Our target is phosphopantetheine adenylyltransferase from Limosilactobacillus reuteri subsp. reuteri.

Here is its sequence: MKVAVFPGSFDPLTLGHLDLIKRGSALFDQLAVAVMTNESKNPLFTVEERVAQIKEAVSGLDNVSVITTEGLTVDLMNRIGADYLMRGLRNTTDFQYERDIAAMNNFLDDQCETVFFLAKPEYQHLSSSLLKEVTSAGGDISAYLPANINEALKKRLMEREMLRVKKDNEKAR

And here is the 66-residue minibinder we start from: MSVAERYLKLIEKIEKMSGAEKREAQKAVMRSLLADAQSGKVSKEDNRILGKILQNLHQDIFDDWF

Co-folded model of the target and the binder:
């Protein structure tokens, strides 16, 4: 049985991530999408929100599960019986660092096999920081996100705008 | 001072940096850390510390990209 883990922040989950998950679900017998709990200082969505969003986006894939992780990836893999670590590569810069992480993980646990999927060309320029920057400038990123996450993003942006307006009104007093 | 202790102190210094300087320092640590871990001069327990440092640096860098 081939069991793989796909770790990431997924803040937000993109169509680039979903493409990799679909391809991984076809290659492996089981795929665990592992949401990292130790993320950047300013997440767009909470860990719980991201887990729910991903579960909905992958609900048609019966061999895909969604879990959380906070420790070493190799420890998670041992805990769930996964021998494969799935990662995406967007460009040659990604490969340079992903190779080093893969080497370290294999050094820590020689049963850890890292498998790379090349990102489709239309997703190679995506990053969480770019998407957050475009969104904060009023840009539209809906073409890169699953439908449910577009709805969640719209709601989150409205909440942040309402908080900003409230804060500005309090300062004007 | 052990290899793991030296890297932990480097991470503390890097956390006080910002912008491109921080990013370049993080990349430099990632390059040297793997070589030191594989040197055969670091205990199993300390290699797990080095592994966690490398994983955290990688996550921080790649959260900007994916």
């Amino acid at each position: 049985m081939k069991v793989a883990v796909f770790p990431g922040s997924f803040d937000p989950l993109t169509l680039g991530h979903l493409d990799l998950i679909k391809r991984g679900s076809a290659l492996f017998d089981q795929l665990a999408v592992a949401v990292m709990t130790n993320e950047s200082k300013n997440p767009l969505f909470t860990v719980e929100e991201r887990v729910a969003q991903i579960k909905e986006a992958v609900s048609g894939l019966d061999n895909v599960s969604v879990i959380t992780t906070e420790g070493l990836t190799v420890d998670l893999m041992n805990r769930i019986g996964a021998d494969y670590l799935m990662r995406g590569l967007r460009n040659t810069t990604d490969f340079q660092y992903e190779r080093d992480i893969a080497a370290m993980n294999n050094f820590l646990d020689d049963q850890c096999e890292t498998v790379f999927f090349l990102a489709k060309p239309e997703y190679q320029h995506l990053s969480s920081s770019l998407l957050k920057e475009v969104t904060s400038a009023g840009g539209d990123i809906s073409a890169y996100l699953p439908a449910n996450i577009n709805e969640a993003l719209k709601k989150r942006l409205m909440e942040r705008e309402m908080l900003r307006v409230k804060k500005d009104n309090e300062k004007a007093r | 001072m052990s290899v793991a202790e030296r890297y932990l102190k480097l991470i503390e210094k890097i956390e006080k940096m910002s912008g491109a300087e921080k990013r370049e320092a993080q990349k430099a640590v990632m390059r040297s850390l793997l070589a030191d871990a594989q040197s055969g001069k670091v205990s199993k327990e300390d290699n797990r510390i080095l592994g966690k440092i490398l994983q955290n640096l990688h996550q921080d860098i790649f959260d900007d990209w994916f």

Every structure and binding effect that follows comes from computation, not from measurement.

Round one changes the binder by L34I/L50F/F62N, and predicted binding is greatly reduced. F62 lies against the target's D94 and Y97, and asparagine trades that packing for a hydrogen bond to target R90. Isoleucine at 34 keeps target D100 but lets go of A103 and M104. Lost nonpolar contact at either position could be the cost.

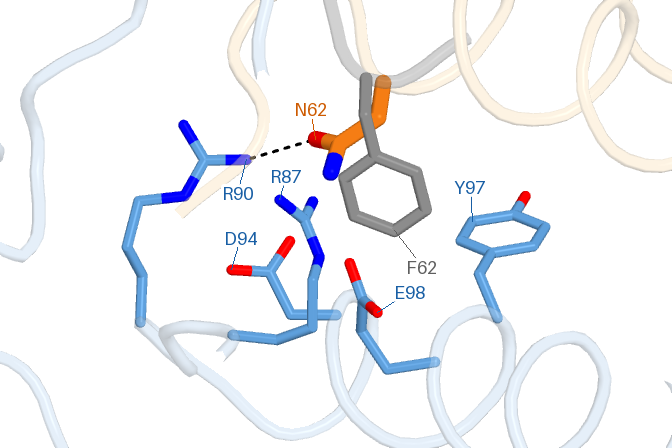
F62N near target R90, D94 and Y97, with the old side chain gray, the new one orange and target residues blue. Only one of the repeated predictions is pictured each time, with dashes for its possible hydrogen bonds; the text goes by what most predictions agree on, which may be fewer bonds.

Round two, L50P/Q55I/D64Y/F66L, is predicted to impair binding severely. The binder can no longer be placed reliably, so we reason from the old contacts. Q55 hydrogen-bonds to target G71 and T73, which an isoleucine side chain cannot do, and a proline at 50 may distort the binder's third helix.

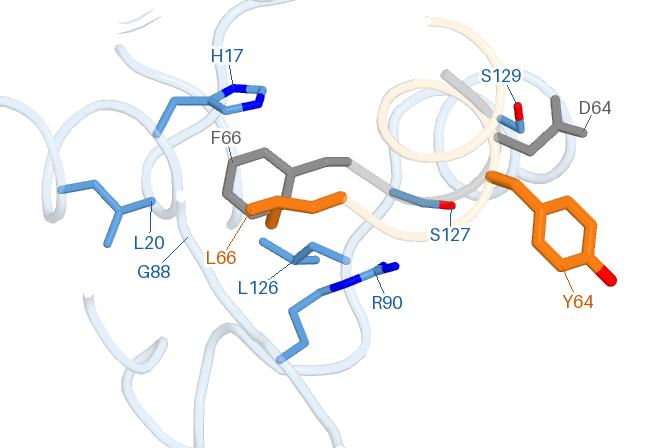
F66L and D64Y, with target H17, L20, R90, S127 and S129.

Round three brings M30D/R48L/K52G/D64L. Predicted binding falls sharply, again without a trustworthy structure. Leucine cannot keep the salt bridge from R48 to target D75, and aspartate puts a charge where M30 rests on target Y97. Either might contribute.

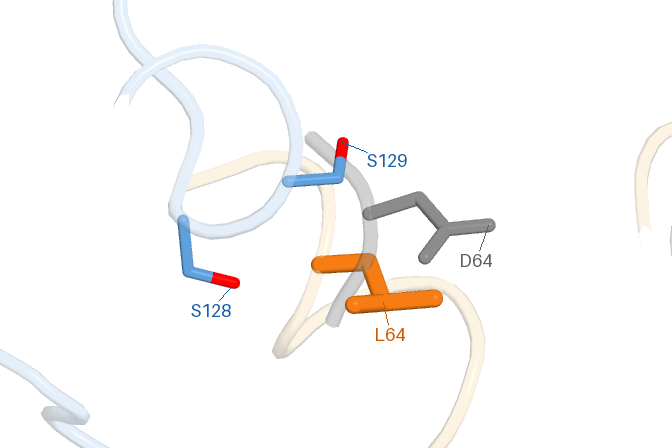
D64L beside target S128 and S129.

With K52F/Q55N/D64N in round four, predicted binding is much reduced. F52 gains packing on target G71 and L72, but N55 loses the hydrogen bonds to G71 and T73, and N64 loses those to target S127 and S129. Notice that asparagine has the same amide as glutamine on a chain one carbon shorter, which suggests that reach matters at 55.

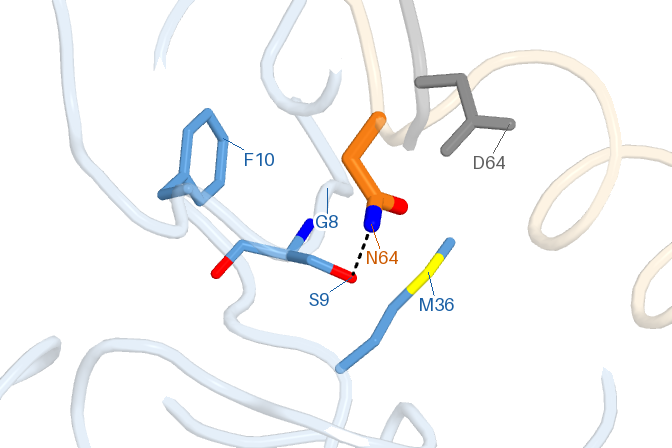
D64N near target G8, S9, F10 and M36, with the old binder laid onto the new pose.

Round five is Q38R/G51A/K52S/Q59F, and it reduces predicted binding. Position 38 leaves target F107 for a salt bridge with D100, A51 meets target M104 and L108, and F59 adds target P7 to its contact with M36. Against these gains, the binder's L34 loses target M104 and its W65 loses target D94. No single cause stands out.

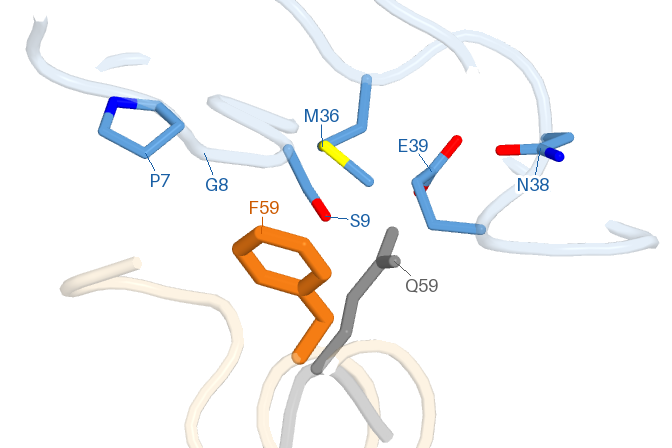
Q59F with target P7, M36 and their neighbours.

In round six, M30Q/L34F/G51V/L54I is predicted to impair binding. Valine at 51 presses on target L72, M104 and L108, which glycine only grazes, while I54 keeps the partners leucine had. Meanwhile the binder's Q55 loses a hydrogen bond to target T73, and its Q38 comes off target F107. Perhaps the added bulk disturbs how the helices sit.

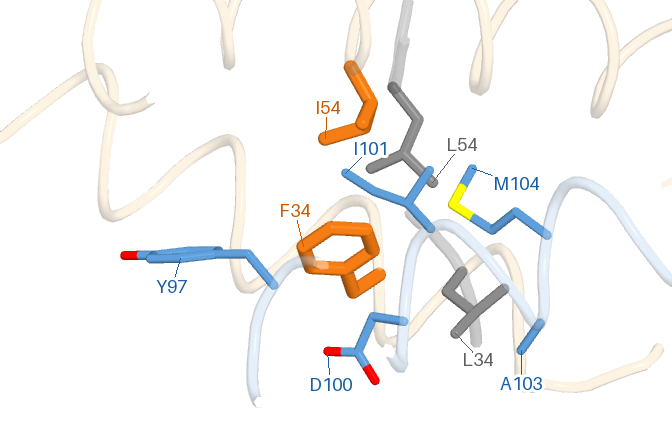
L34F and L54I against target D100, I101, A103 and M104.

Round seven tries R48E/H58M/F62M/D64S, with a large drop in predicted binding. There is no dependable model of this complex. Still, glutamate at 48 would face a like charge in target D75, and the methionines remove the rings that lie against target Y97, so there are plausible causes.

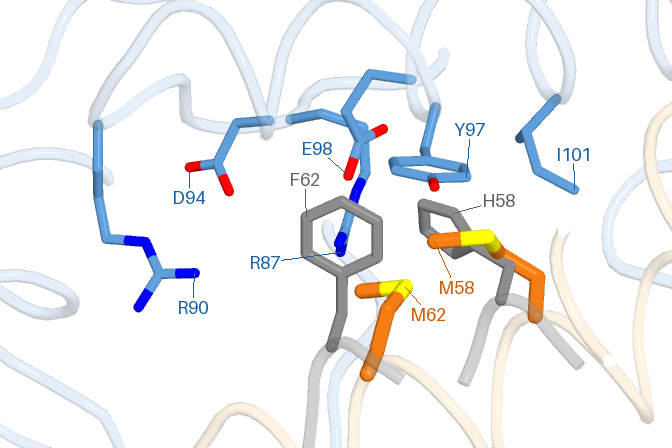
H58M and F62M near target D94, Y97, E98 and I101, with the variant laid onto the earlier design's pose.

Round eight, still working from the starting sequence, makes Q38A/L54Y/H58F/D63G, and predicted binding is improved. Tyrosine at 54 keeps leucine's contacts with target I101 and M104 and extends to D100. Phenylalanine at 58 covers target Y97, E98 and I101 as histidine does, without the hydrogen bond to E98. A38 still reaches target F107, while G63 gives up hydrogen bonds to target S9 and S128. The larger rings may suit this partly nonpolar target helix well enough to outweigh the lost bonds, though we cannot separate the changes. All four go forward in the best design so far.

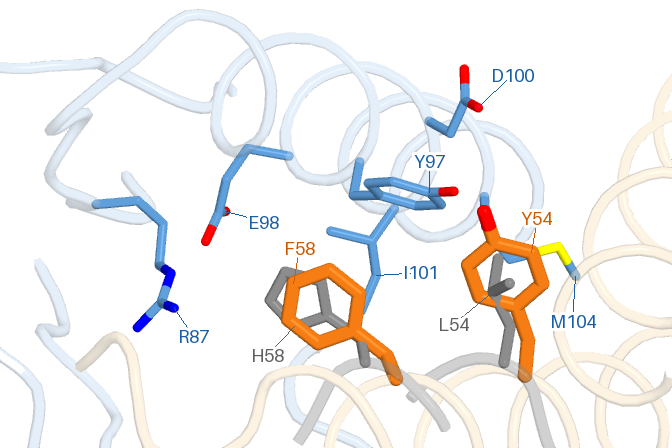
H58F and L54Y along target Y97, E98, D100, I101 and M104.

Round nine adds A37G/L50F/F58M to that design, and predicted binding is strongly reduced. M58 keeps target Y97 and I101 but drops E98, and F50 finds no lasting partner. Glycine at 37 loses alanine's contact with target M104, and the binder's L34 and A38 both leave target F107. Glycine favors helices less than alanine does, so it may loosen this part of the binder.

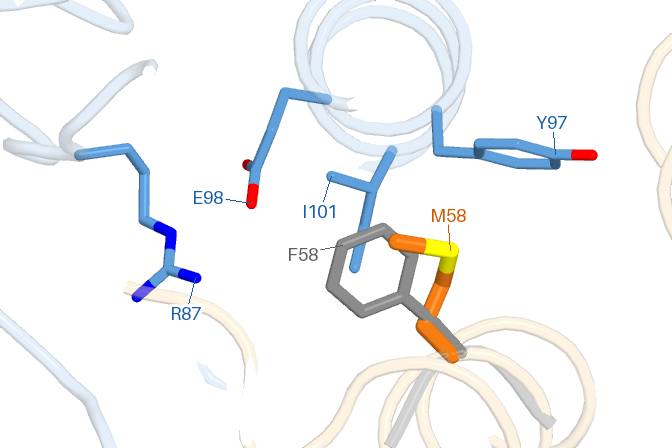
F58M beside target Y97, E98 and I101.

Round ten, L50M/G51R/F62E/F66Y, is predicted to weaken binding considerably. R51 forms a salt bridge with target D75 and Y66 adds target G16, H17 and A119, but the binder shifts. Position 62 moves from target Y97 to M36, and the binder's L34 and A38 lose target F107. The new contacts apparently do not make up for the displaced ones.

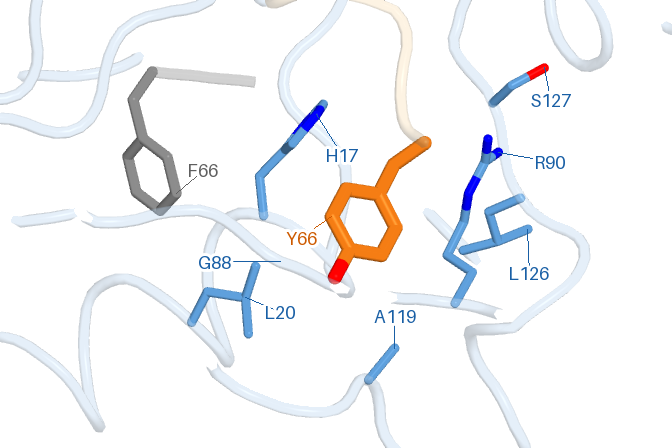
F66Y among target H17, L20, R90 and A119, with the old binder laid onto the new pose.

Next comes K22R/L33A/W65A, in round eleven, and it improves predicted binding. Position 22 has no stable target contact either way, and A33 only brushes target M104. Alanine at 65 gives up tryptophan's packing on target R90, T93 and D94. But look next door: the backbone of the binder's F66 now hydrogen-bonds to target R87 and G88. Removing a bulky side chain may let the tail settle more closely. We carry all three changes forward.

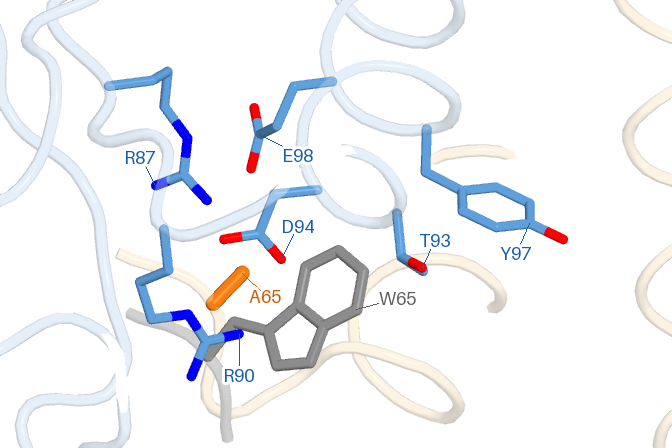
W65A with target R87, R90, T93 and D94.

Round twelve gives us K27L/A33Q/L57I/D64G, and predicted binding is reduced. L27 rests on target Y97, while Q33 and I57 make no lasting contact. D64 had been lying along target S127 to S129, hydrogen-bonded at both ends, and glycine offers only a backbone bond to S128. The binder's F66 also loses its bond to target G88, so a looser tail is one possible explanation.

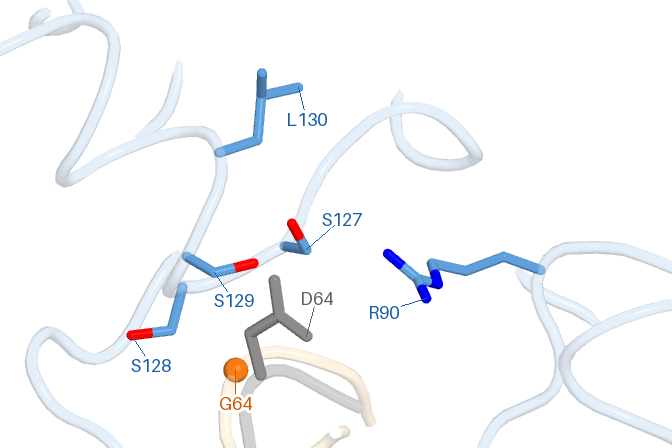
D64G next to target S127, S128 and S129.

In round thirteen, A38K/R48V/Q55A/F62Y is predicted to impair binding greatly. No reliable placement emerges. Valine cannot make R48's salt bridge to target D75, nor can alanine make Q55's hydrogen bonds to target G71 and T73. Losing these neighbouring polar anchors together could account for the result.

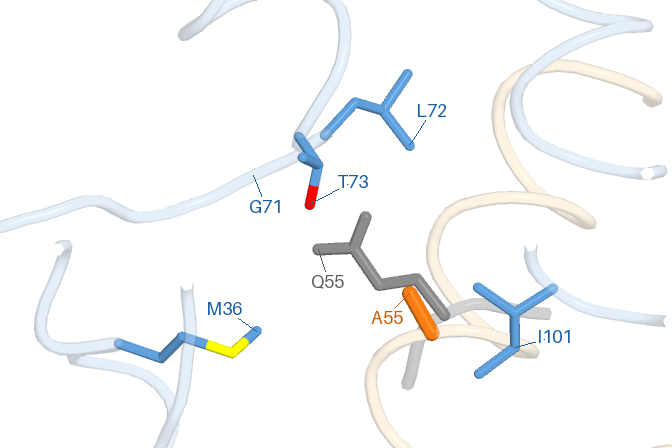
Q55A facing target G71, L72 and T73.

Round fourteen is R22K/K52S/Y54L/A65W, and predicted binding drops steeply. The restored tryptophan reaches target G16, L20, G88, R90 and A119, much of it the site that the binder's F66 had used, so the two rings may compete. Leucine at 54 keeps target M104 but loses D100 and I101, and the binder's second helix comes away from target F107. One residue can gain handsomely while the design loses.

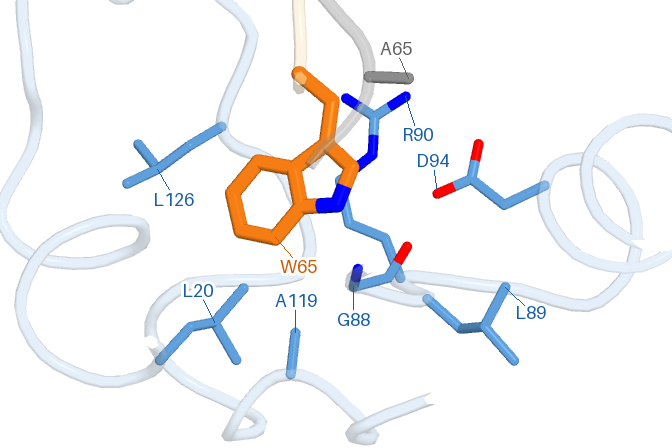
A65W among target L20, G88, R90 and A119.

With A20E/K27L/N47L/Q59N in round fifteen, predicted binding is improved. Where N47 only skims target L108, leucine packs against both F107 and L108, a natural match of nonpolar surfaces. N59 stays on target M36, L27 just grazes target Y97 as lysine did, and position 20 remains out of contact. The binder's D64 loses some hold on target S127 and S129. N47L looks the likeliest contributor, but it is not tested alone. All four changes join the best design so far.

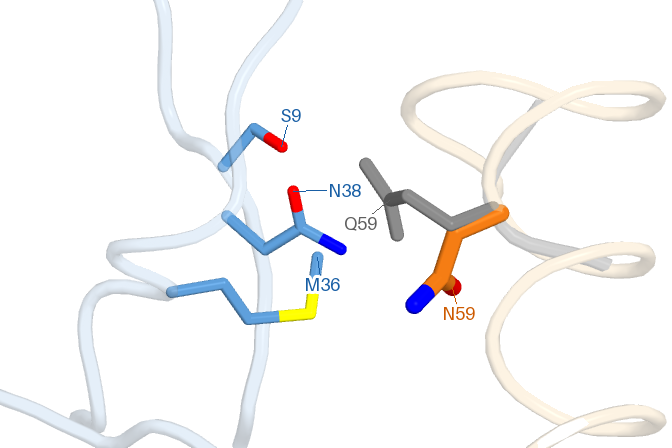
Q59N near target S9, M36 and N38.

Round sixteen makes G51Q/Q55Y/N59R/F66V, and predicted binding is far lower. Q51 gains a hydrogen bond to target N105, but Y55 abandons target G71 and T73 to lie on M36 and I101, and R59 scarcely reaches M36. Valine at 66 retains only target G16 and R90 from phenylalanine's broad site, presumably because it is too small to fill it.

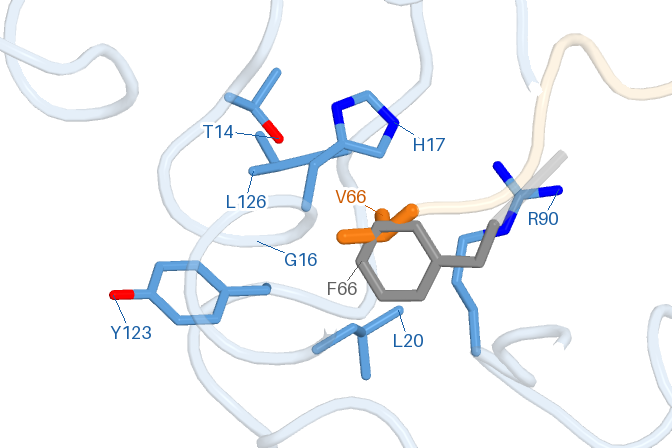
F66V with target G16, H17, L20 and R90.

Round seventeen, F58A/D64L/A65P/F66L, reduces predicted binding. A58 keeps target I101 but loses Y97, position 64 moves from target S128 to M36, and P65 meets target D94. Leucine at 66 picks up target Y123 while losing L20, G88, A119 and the hydrogen bond to R87. The smaller side chains probably cannot replace the two rings.

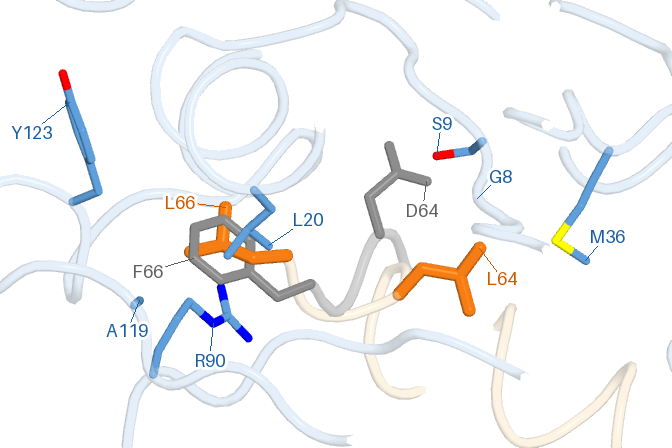
F66L and D64L with target L20, M36, R90, A119 and Y123.

So the best design overall is the one from round fifteen, which also carries the changes of rounds eight and eleven. Its predicted binding is greatly improved over the start, and its interface is modelled with confidence.

Here is its sequence: MSVAERYLKLIEKIEKMSGEERREAQLAVMRSALADAASGKVSKEDLRILGKIYQNLFNDIFGDAF

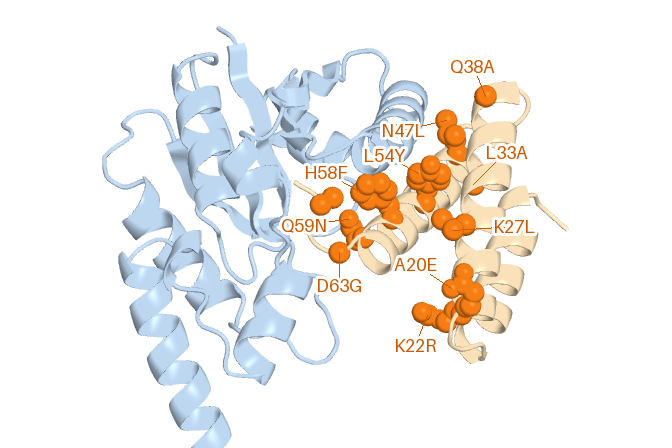
The whole final complex, with the target pale blue, the binder pale orange and the side chains that differ from the start as orange spheres.

What, then, does this target want? Because the changes always come in groups, the preferences at single positions are inferences. The predictions favor nonpolar cover along the target helix from Y97 to L108. The binder supplies it with aromatic rings at Y54, F58 and F62, leucines at 34 and 47, and small alanines at 37 and 38.

Beside that surface, they favor two polar anchors: arginine at 48 for target D75, and glutamine at 55, long enough to reach target G71 and T73. Either glutamine or asparagine at 59 can sit on target M36. In the tail, they favor aspartate at 64 by target S128, a small alanine at 65, and phenylalanine at 66 in the site lined by target H17, L20, G88, R90 and A119.

As for what to avoid, every variant that replaces the binder's R48, Q55, F62, D64 or F66, or enlarges its G51, has reduced predicted binding. Several of those variants gain contacts along the way, so the predictions favor adding packing only where the established anchors stay in place.